Nanobody mutations against a RelE/StbE family toxin

The target is a type II toxin-antitoxin system mRNA interferase toxin of the RelE/StbE family, from the Microgenomates group.

Target sequence: MKKYSIFFSSTARKHFESIDARYKRLISRAIESLIEDPHIGVPLRGELRGLWKLRVSHYRIVYEIYELEIRVYVIDINHRKDVYR

Starting nanobody, numbered sequentially along the chain: DVQLVESGGGSVQAGGSLRLSCAASGRTSSALTMAWFRQAPGKEREFVVAIGFILGRRSYADSVKGRFTISVDNAKDTVYLQMNSLKPEDTAVYYCAASDAVTVDAADMDYWGLGTQVTVSS

The predicted pose of the binder on its target:
């Protein structure tokens, strides 16, 4: 079975570390789901083509999939409300 | 600027036990994975076990499940590998490794120890 390696940008690590413990647990489980299958998210379009998102409660995980290398790069984890600015 | 130092290797009869230690120095507190790999003569380095620090998830190679247990002492920045019911095929150099990623792939490990020899005779 393929097990993806999950890498994190410095932005994603910083944002994840600042999240409330309640939501941190939910986001951690979602990250573990990406290890098994990163295609459970939704591919982004337009200027963000090539990126994926996975919604977790009030947050989203933005990431890129490298199929041949079996790697996922988490670009950011941010609060959905910040996106509506 | 992370150094990993393994200890606890040695020779043991089949069916015996050994406990390996991996002491981390430097800034391993940011690591997301610590793992053990092994390499037998003439073979490729293979995954043995890992622990991820986001959820405390442990992953074991099928060949060692039920016989090997990984544990961590966060106060000492030390990872242990308890090896029970050892077999001659467990003979190898055992390496401690760490990664800033969540991974079990040797290619994605950022830091490696120098290794400790484990020899299991029949």
């Amino acid at each position: 079975m393929k097990k993806y390696s999950i890498f994190f940008s410095s932005t994603a690590r910083k944002h994840f570390e600042s999240i409330d413990a309640r939501y941190k647990r939910l986001i951690s489980r979602a990250i573990e789901s990406l290890i098994e299958d990163p295609h459970i998210g939704v591919p982004l379009r337009g200027e963000l083509r090539g990126l994926w998102k996975l919604r977790v409660s009030h947050y989203r995980i933005v990431y890129e999939i490298y199929e041949l290398e079996i790697r996922v790069y988490v670009i950011d984890i941010n609060h959905r409300k910040d996106v509506y600015r | 600027d992370v150094q990993l130092v393994e200890s606890g290797g040695g020779s043991v009869q089949a069916g015996g036990s050994l406990r390996l230690s991996c002491a981390a120095s430097g800034r391993t507190s940011s690591a997301l994975t610590m793992a053990w790999f092994r390499q037998a003569p003439g073979k490729e380095r293979e995954f043995v076990v890992a622990i991820g620090f986001i959820l405390g998830r442990r992953s074991y190679a099928d060949s060692v499940k039920g016989r090997f247990t990984i544990s961590v002492d966060n106060a000492k920045d030390t990872v242990y590998l308890q090896m029970n019911s050892l077999k001659p095929e467990d003979t190898a150099v055992y390496y401690c490794a760490a990664s800033d990623a969540v991974t079990v792939d040797a290619a994605d490990m950022d830091y490696w120890g120098l290794g400790t020899q484990v020899t299991v005779s029949s």

All structures and outcomes here are computed predictions, not laboratory measurements.

1. The binder takes two mutations, leucine 32 to glutamate in CDR1 and threonine 103 to glutamine in CDR3. Leu32 rests against target Phe8 and Arg13, and Thr103 hydrogen-bonds to target Ser5. Relative to the parent, here the starting design, predicted binding is far worse. No reliable pose emerges, and neither mutation can be blamed alone.

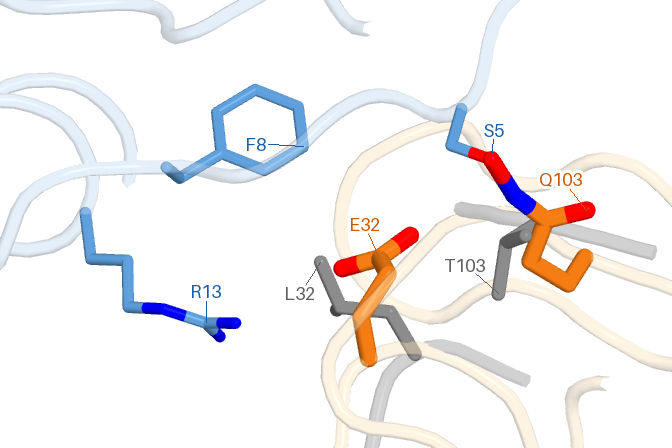
Leucine 32 to glutamate and threonine 103 to glutamine, with old side chains gray, new ones orange, and target Ser5, Phe8 and Arg13 blue. Only one of the repeated predictions is pictured each time, with dashes for its possible hydrogen bonds; only those that persist from model to model count as bonds in the text.

2. The mutation is aspartate 108 to valine in CDR3. Asp108 touches target Ser5 and Phe7, hydrogen-bonding to the serine, and forms a salt bridge with target Arg71. The predicted effect on binding is positive, and this becomes the parent. Valine gives up both polar bonds but keeps the packing, suggesting that this spot prefers a nonpolar group.

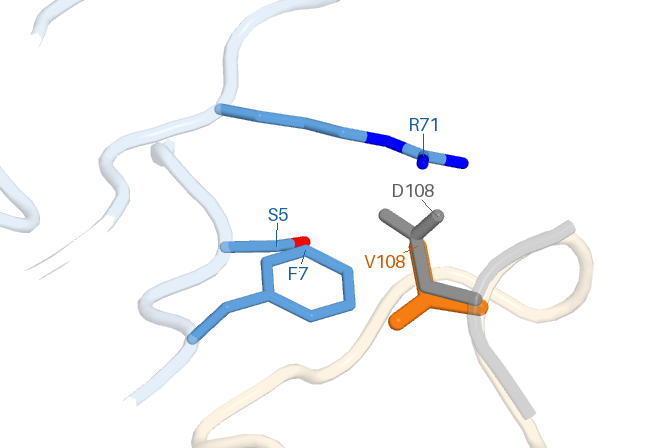
Aspartate 108 to valine, with target Ser5, Phe7 and Arg71.

3. This variant changes valine 102 to tryptophan in CDR3. Val102 lies against target Ile6, and their backbones hydrogen-bond. The variant shows greatly reduced predicted binding. Tryptophan keeps the backbone bond but packs against target Ile35 instead, while binder Thr103 loses its packing against target Ser5. The large ring may displace the loop.

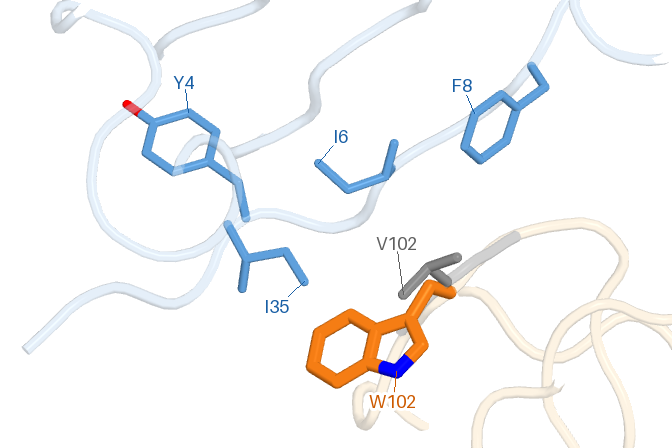
Valine 102 to tryptophan, with target Tyr4, Ile6, Phe8 and Ile35.

4. Leucine 32 to lysine accompanies threonine 103 to serine. Leu32 contacts target Phe8 and Arg13, and Thr103 bonds to target Ser5. Against the parent, the pair is expected to bind far worse. No dependable pose results. Lysine might repel target Arg13, though losing threonine's methyl group could also matter.

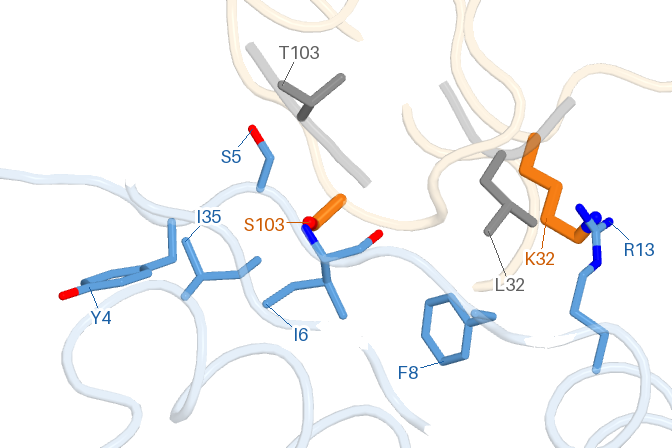
Leucine 32 to lysine and threonine 103 to serine, overlaid on the parent's pose near target Ser5, Phe8 and Arg13.

5. Leucine 32 to isoleucine comes with alanine 101 to methionine in CDR3. Leu32 meets target Phe8 and Arg13, and Ala101 meets target Phe7. The computed effect is strongly negative. The binder's placement is uncertain. Both mutations stay hydrophobic, so shape or size is a plausible cause.

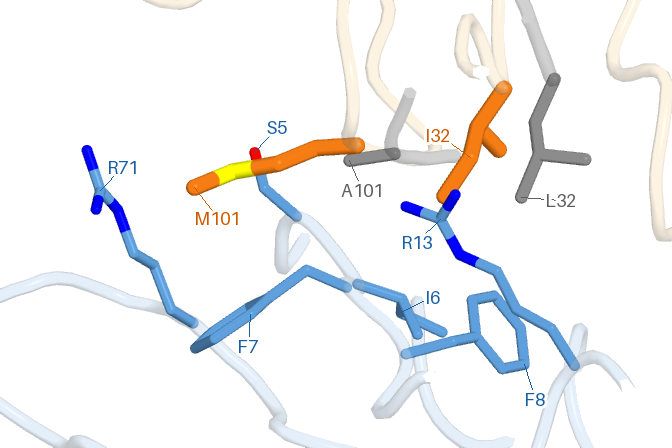
Leucine 32 to isoleucine and alanine 101 to methionine, near target Phe7, Phe8 and Arg13.

6. CDR2 receives phenylalanine 53 to tryptophan and arginine 58 to threonine. Neither original residue steadily touches the target. The variant shows essentially unchanged modelled binding and is not kept. Trp53 reaches target Phe8, Phe16 and Ser28, while Thr58 makes no lasting contact. Binder Ile54 loses target Phe8 and Ser28, among other shifts, so gains and losses may cancel.

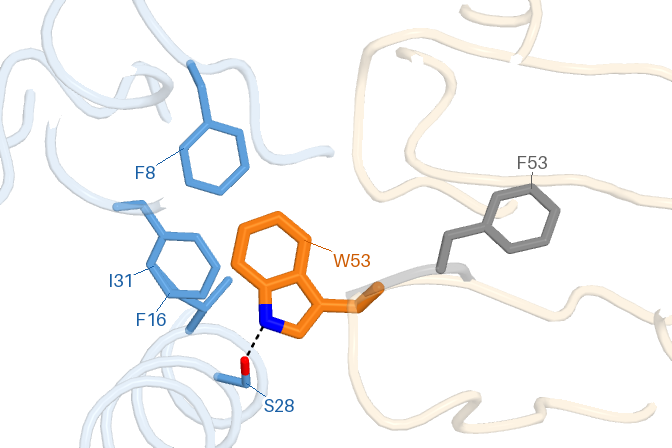
Phenylalanine 53 to tryptophan, with target Phe8, Phe16, Ser28 and Ile31.

7. The mutations are leucine 32 to aspartate and valine 108 to asparagine. Leu32 covers target Phe8 and Arg13, and Val108 covers target Ser5 and Phe7. Compared with the parent, predicted binding is much weaker. There is no trustworthy pose, but polar groups may be poor partners for the two aromatic rings.

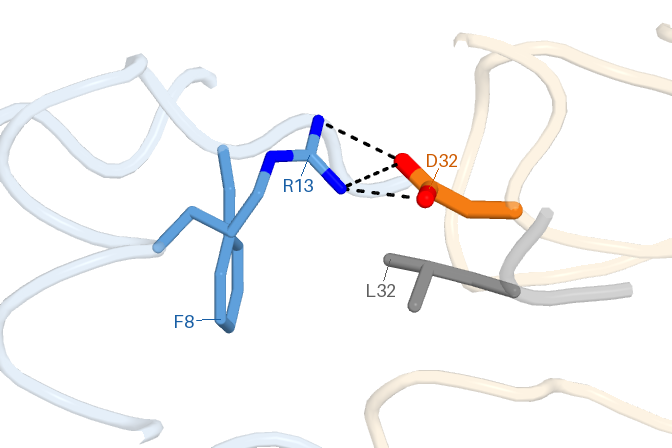
Leucine 32 to aspartate, with target Phe8 and Arg13.

8. Serine 30 to valine in CDR1 joins alanine 107 to valine in CDR3. The Ser30 backbone hydrogen-bonds to target Arg13, and Ala107 only grazes target Arg71. The predicted effect is sharply negative. No clear pose forms, and the parent's contacts do not explain so large a loss.

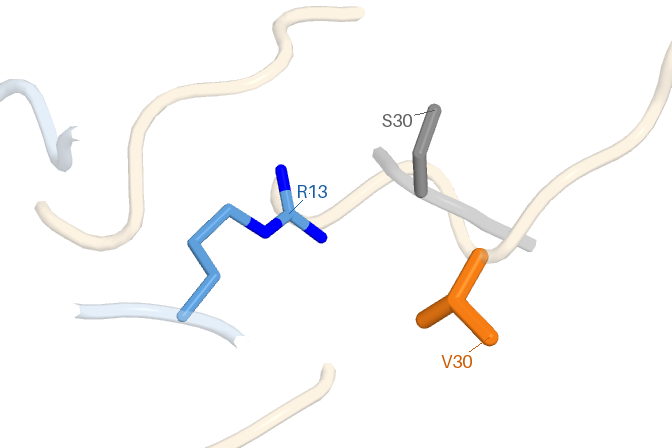
Serine 30 to valine, overlaid on the parent's pose with target Arg13.

9. Isoleucine 54 to leucine in CDR2 is paired with serine 99 to alanine in CDR3. Ile54 touches target Phe8 and Ser28, while Ser99 has no steady target partner. The variant shows greatly improved predicted binding and becomes the parent. Leu54 settles against target Phe16 and Ile31, and Ala99 makes no lasting contact. Leucine's branching may suit this hydrophobic helix face, though Ala99 could contribute indirectly.

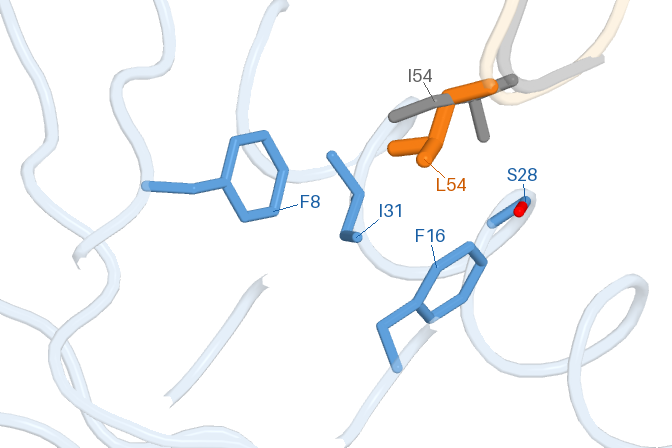
Isoleucine 54 to leucine, with target Phe8, Phe16, Ser28 and Ile31.

10. The mutation is arginine 57 to leucine in CDR2. Arg57 forms salt bridges with target Glu32 and Glu36 but sits near the positive target Lys3. Relative to the parent, which is retained, expected binding is about the same. Leu57 still touches target Glu32, and binder Leu54 and Leu55 shift their contacts. Repacking and reduced repulsion may offset the lost bridges.

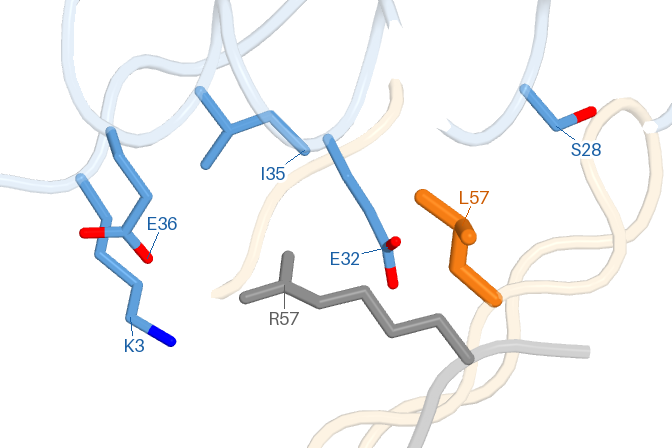
Arginine 57 to leucine, near target Lys3, Glu32 and Glu36.

11. This variant combines alanine 101 to isoleucine with threonine 103 to alanine. Ala101 sits against target Phe7, and Thr103 hydrogen-bonds to target Ser5. The modelled effect is strongly negative. Without a reliable pose, crowding at 101 and loss of the hydroxyl at 103 both remain possible causes.

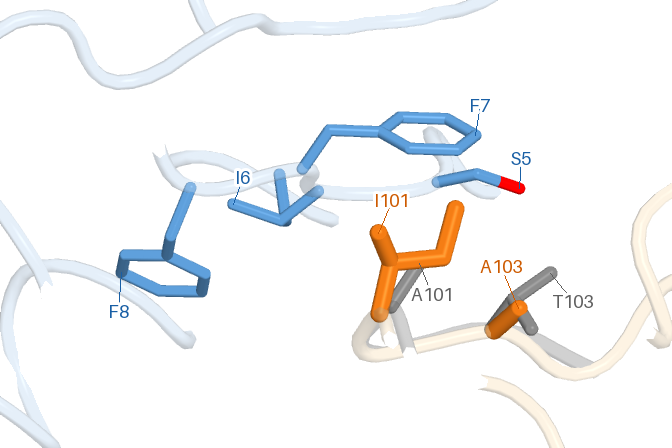
Alanine 101 to isoleucine and threonine 103 to alanine, overlaid on the parent's pose with target Ser5, Ile6, Phe7 and Phe8.

12. Serine 30 to glutamate comes with threonine 103 to valine. Ser30 bonds through its backbone to target Arg13, and Thr103 bonds to target Ser5. The variant shows much lower predicted binding. Its pose is unresolved. Valine mimics threonine's shape without the hydroxyl, which may matter, but the glutamate could equally be responsible.

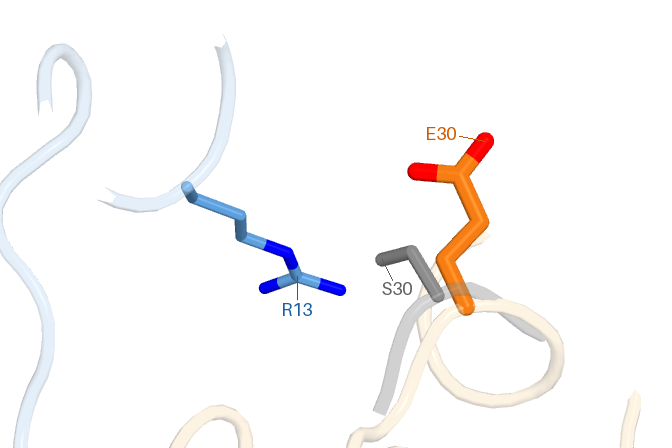
Serine 30 to glutamate, overlaid on the parent's pose with target Arg13.

13. The mutation is glycine 52 to phenylalanine, at a CDR2 position with no steady target contact. The variant is predicted to bind better than the parent and replaces it. Phe52 lies against target Glu32 and Ile35. Binder Leu54 gains target Glu17, while binder Leu55 trades target Glu32 for Phe16 and a backbone hydrogen bond to target Ser28. The ring probably fills unused space beside the helix.

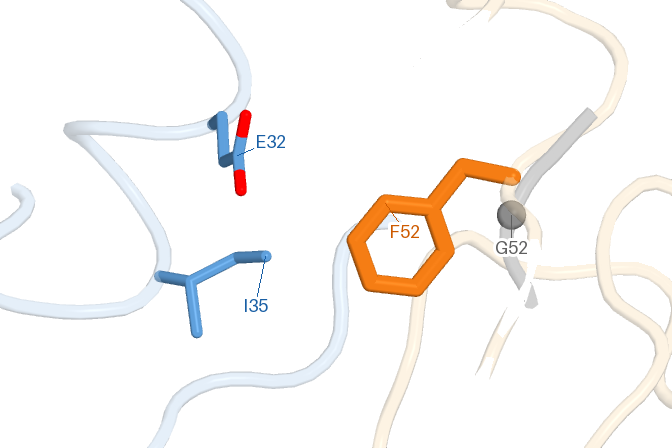
Glycine 52 to phenylalanine, with target Glu32 and Ile35.

14. Leucine 54 to glutamate accompanies alanine 101 to tyrosine. Leu54 contacts target Phe8, Phe16 and Glu17, and Ala101 contacts target Phe7. The predicted effect is heavily negative. Glu54 forms a salt bridge with target Arg13 but approaches the like-charged Glu17. Tyr101 keeps target Phe7, while binder Val108 loses target Ser5 and Phe7. Lost packing in either loop may outweigh the new bridge.

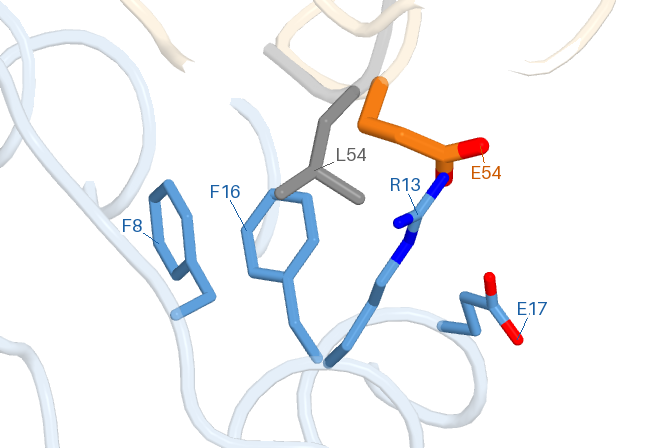
Leucine 54 to glutamate, with target Phe8, Arg13, Phe16 and Glu17.

15. This variant changes leucine 55 to phenylalanine in CDR2. Leu55 touches target Phe16, Ser28 and Ile31, with a backbone hydrogen bond to the serine. It shows reduced computed binding. Phe55 adds target Phe8 but loses that bond, binder Phe52 leaves target Glu32 and Ile35, and binder Arg57 leaves target Ser28. The bulkier ring seems to unseat its neighbours.

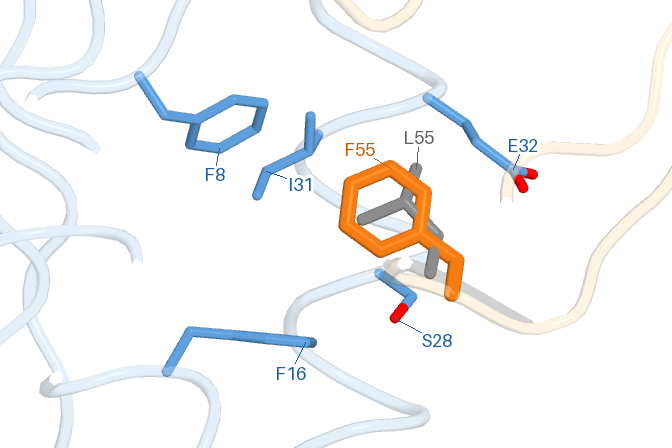
Leucine 55 to phenylalanine, near target Phe8, Phe16, Ser28 and Ile31.

16. The mutation is valine 102 to glycine. Val102 pairs its backbone with target Ile6 and nestles against that residue and target Phe8. Relative to the parent, predicted binding is far worse. No convincing pose appears. Glycine removes the packing side chain and may leave the backbone too flexible to pair.

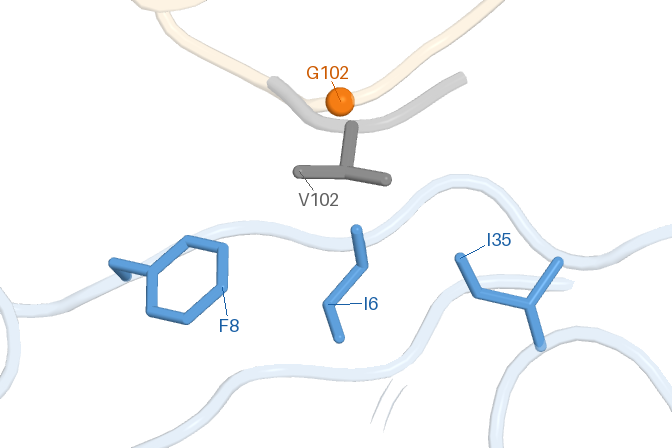
Valine 102 to glycine, with target Ile6, Phe8 and Ile35.

17. Leucine 55 to glutamate joins valine 102 to isoleucine. Leu55 meets target Phe16, Ser28 and Ile31, and Val102 meets target Ile6 and Phe8. The expected effect on binding is negative. Ile102 keeps valine's contacts and adds target Ile35. Glu55 forms a salt bridge with target Arg29 and a backbone bond to target Glu32, but abandons target Phe16 and Ile31. That lost packing is a likely cost, although neither mutation is isolated.

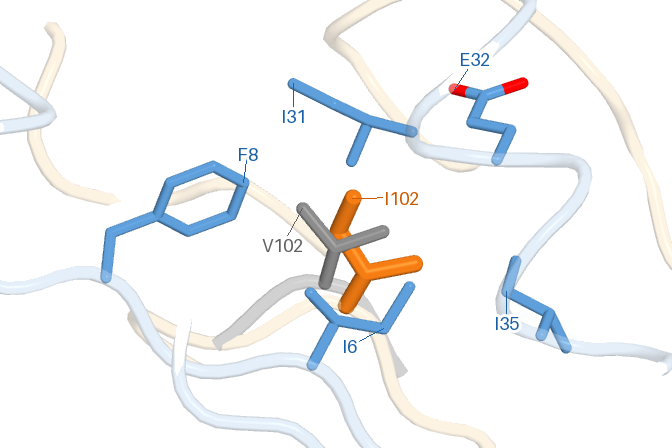
Valine 102 to isoleucine, near target Ile6, Phe8 and Ile35.

18. CDR1 takes alanine 31 to leucine. Ala31 has no persistent target contact. The variant shows roughly unchanged predicted binding, and the parent stays. Leu31 also finds no steady partner, which may explain the tolerance, although binder Leu55 loses target Phe16.

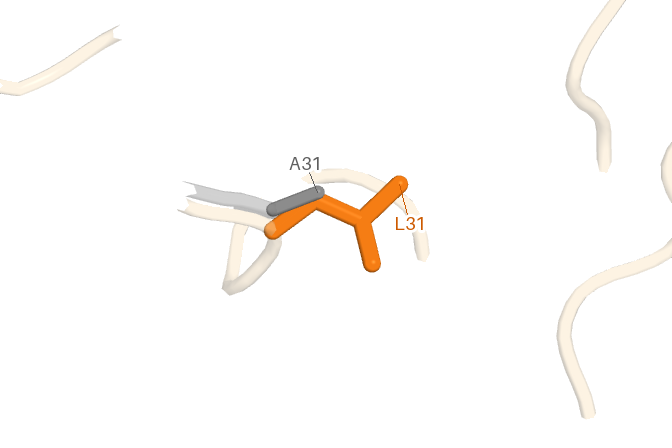
Alanine 31 to leucine, with no target residue close enough to draw.

19. The mutation is phenylalanine 53 to leucine. Phe53 does not steadily touch the target. Predicted binding is about level with the parent, which is kept. Leu53 likewise stays unengaged, and binder Arg57 no longer sits close to target Arg29. As with tryptophan, the side chain here appears to matter little overall.

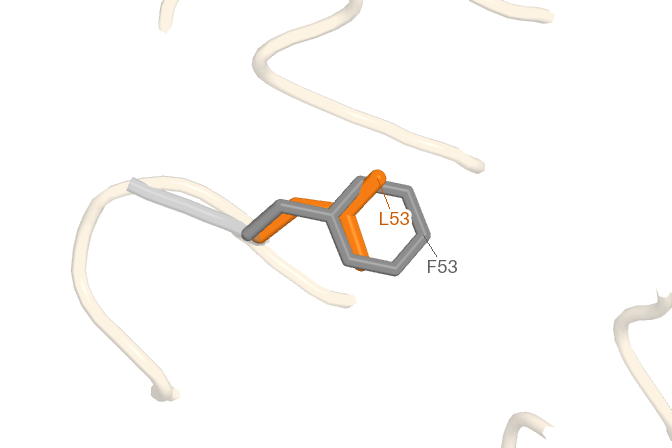
Phenylalanine 53 to leucine, with no target residue near enough to show.

The best design carries glycine 52 to phenylalanine, isoleucine 54 to leucine, serine 99 to alanine and aspartate 108 to valine. It has a confidently modelled interface and is predicted to bind far better than the start.

Final sequence: DVQLVESGGGSVQAGGSLRLSCAASGRTSSALTMAWFRQAPGKEREFVVAIFFLLGRRSYADSVKGRFTISVDNAKDTVYLQMNSLKPEDTAVYYCAAADAVTVDAAVMDYWGLGTQVTVSS

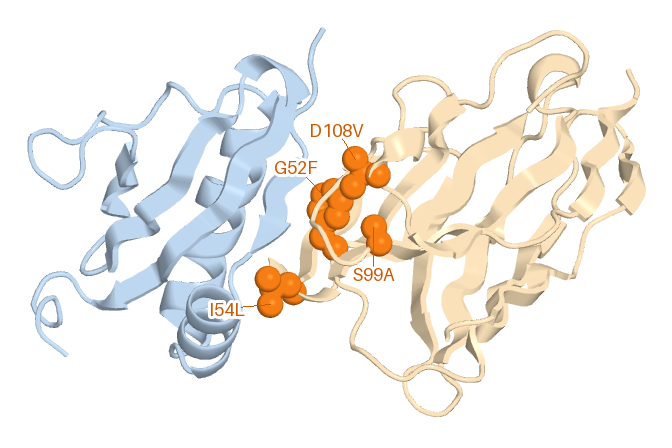
The final complex, with the target pale blue, the binder pale orange and side chains that differ from the start as orange spheres.

The predictions favor well-fitted hydrophobic side chains on two adjoining target surfaces. Along the target strand from Ser5 to Phe8, binder Val102 supplies backbone pairing and a medium-sized branched side chain, and valine is preferred to aspartate at 108. Against the target helices, the favored binder residues are an aromatic Phe52 beside target Glu32 and Ile35, and leucines at 54 and 55 around target Phe16, with Leu54 introduced only alongside Ala99.

They also favor keeping the binder's Ser30 and Leu32 near target Arg13, a small Ala101 and a hydrogen-bonding Thr103, although that evidence comes entirely from double mutations. Binder positions 31, 53, 57 and 58 tolerate the substitutions tried. The changes to avoid are glycine or tryptophan at 102, phenylalanine at 55 and, less certainly, extra bulk at 101 or charge at 32, 54 and 55. Variants that trade hydrophobic packing for a new salt bridge are predicted to bind worse.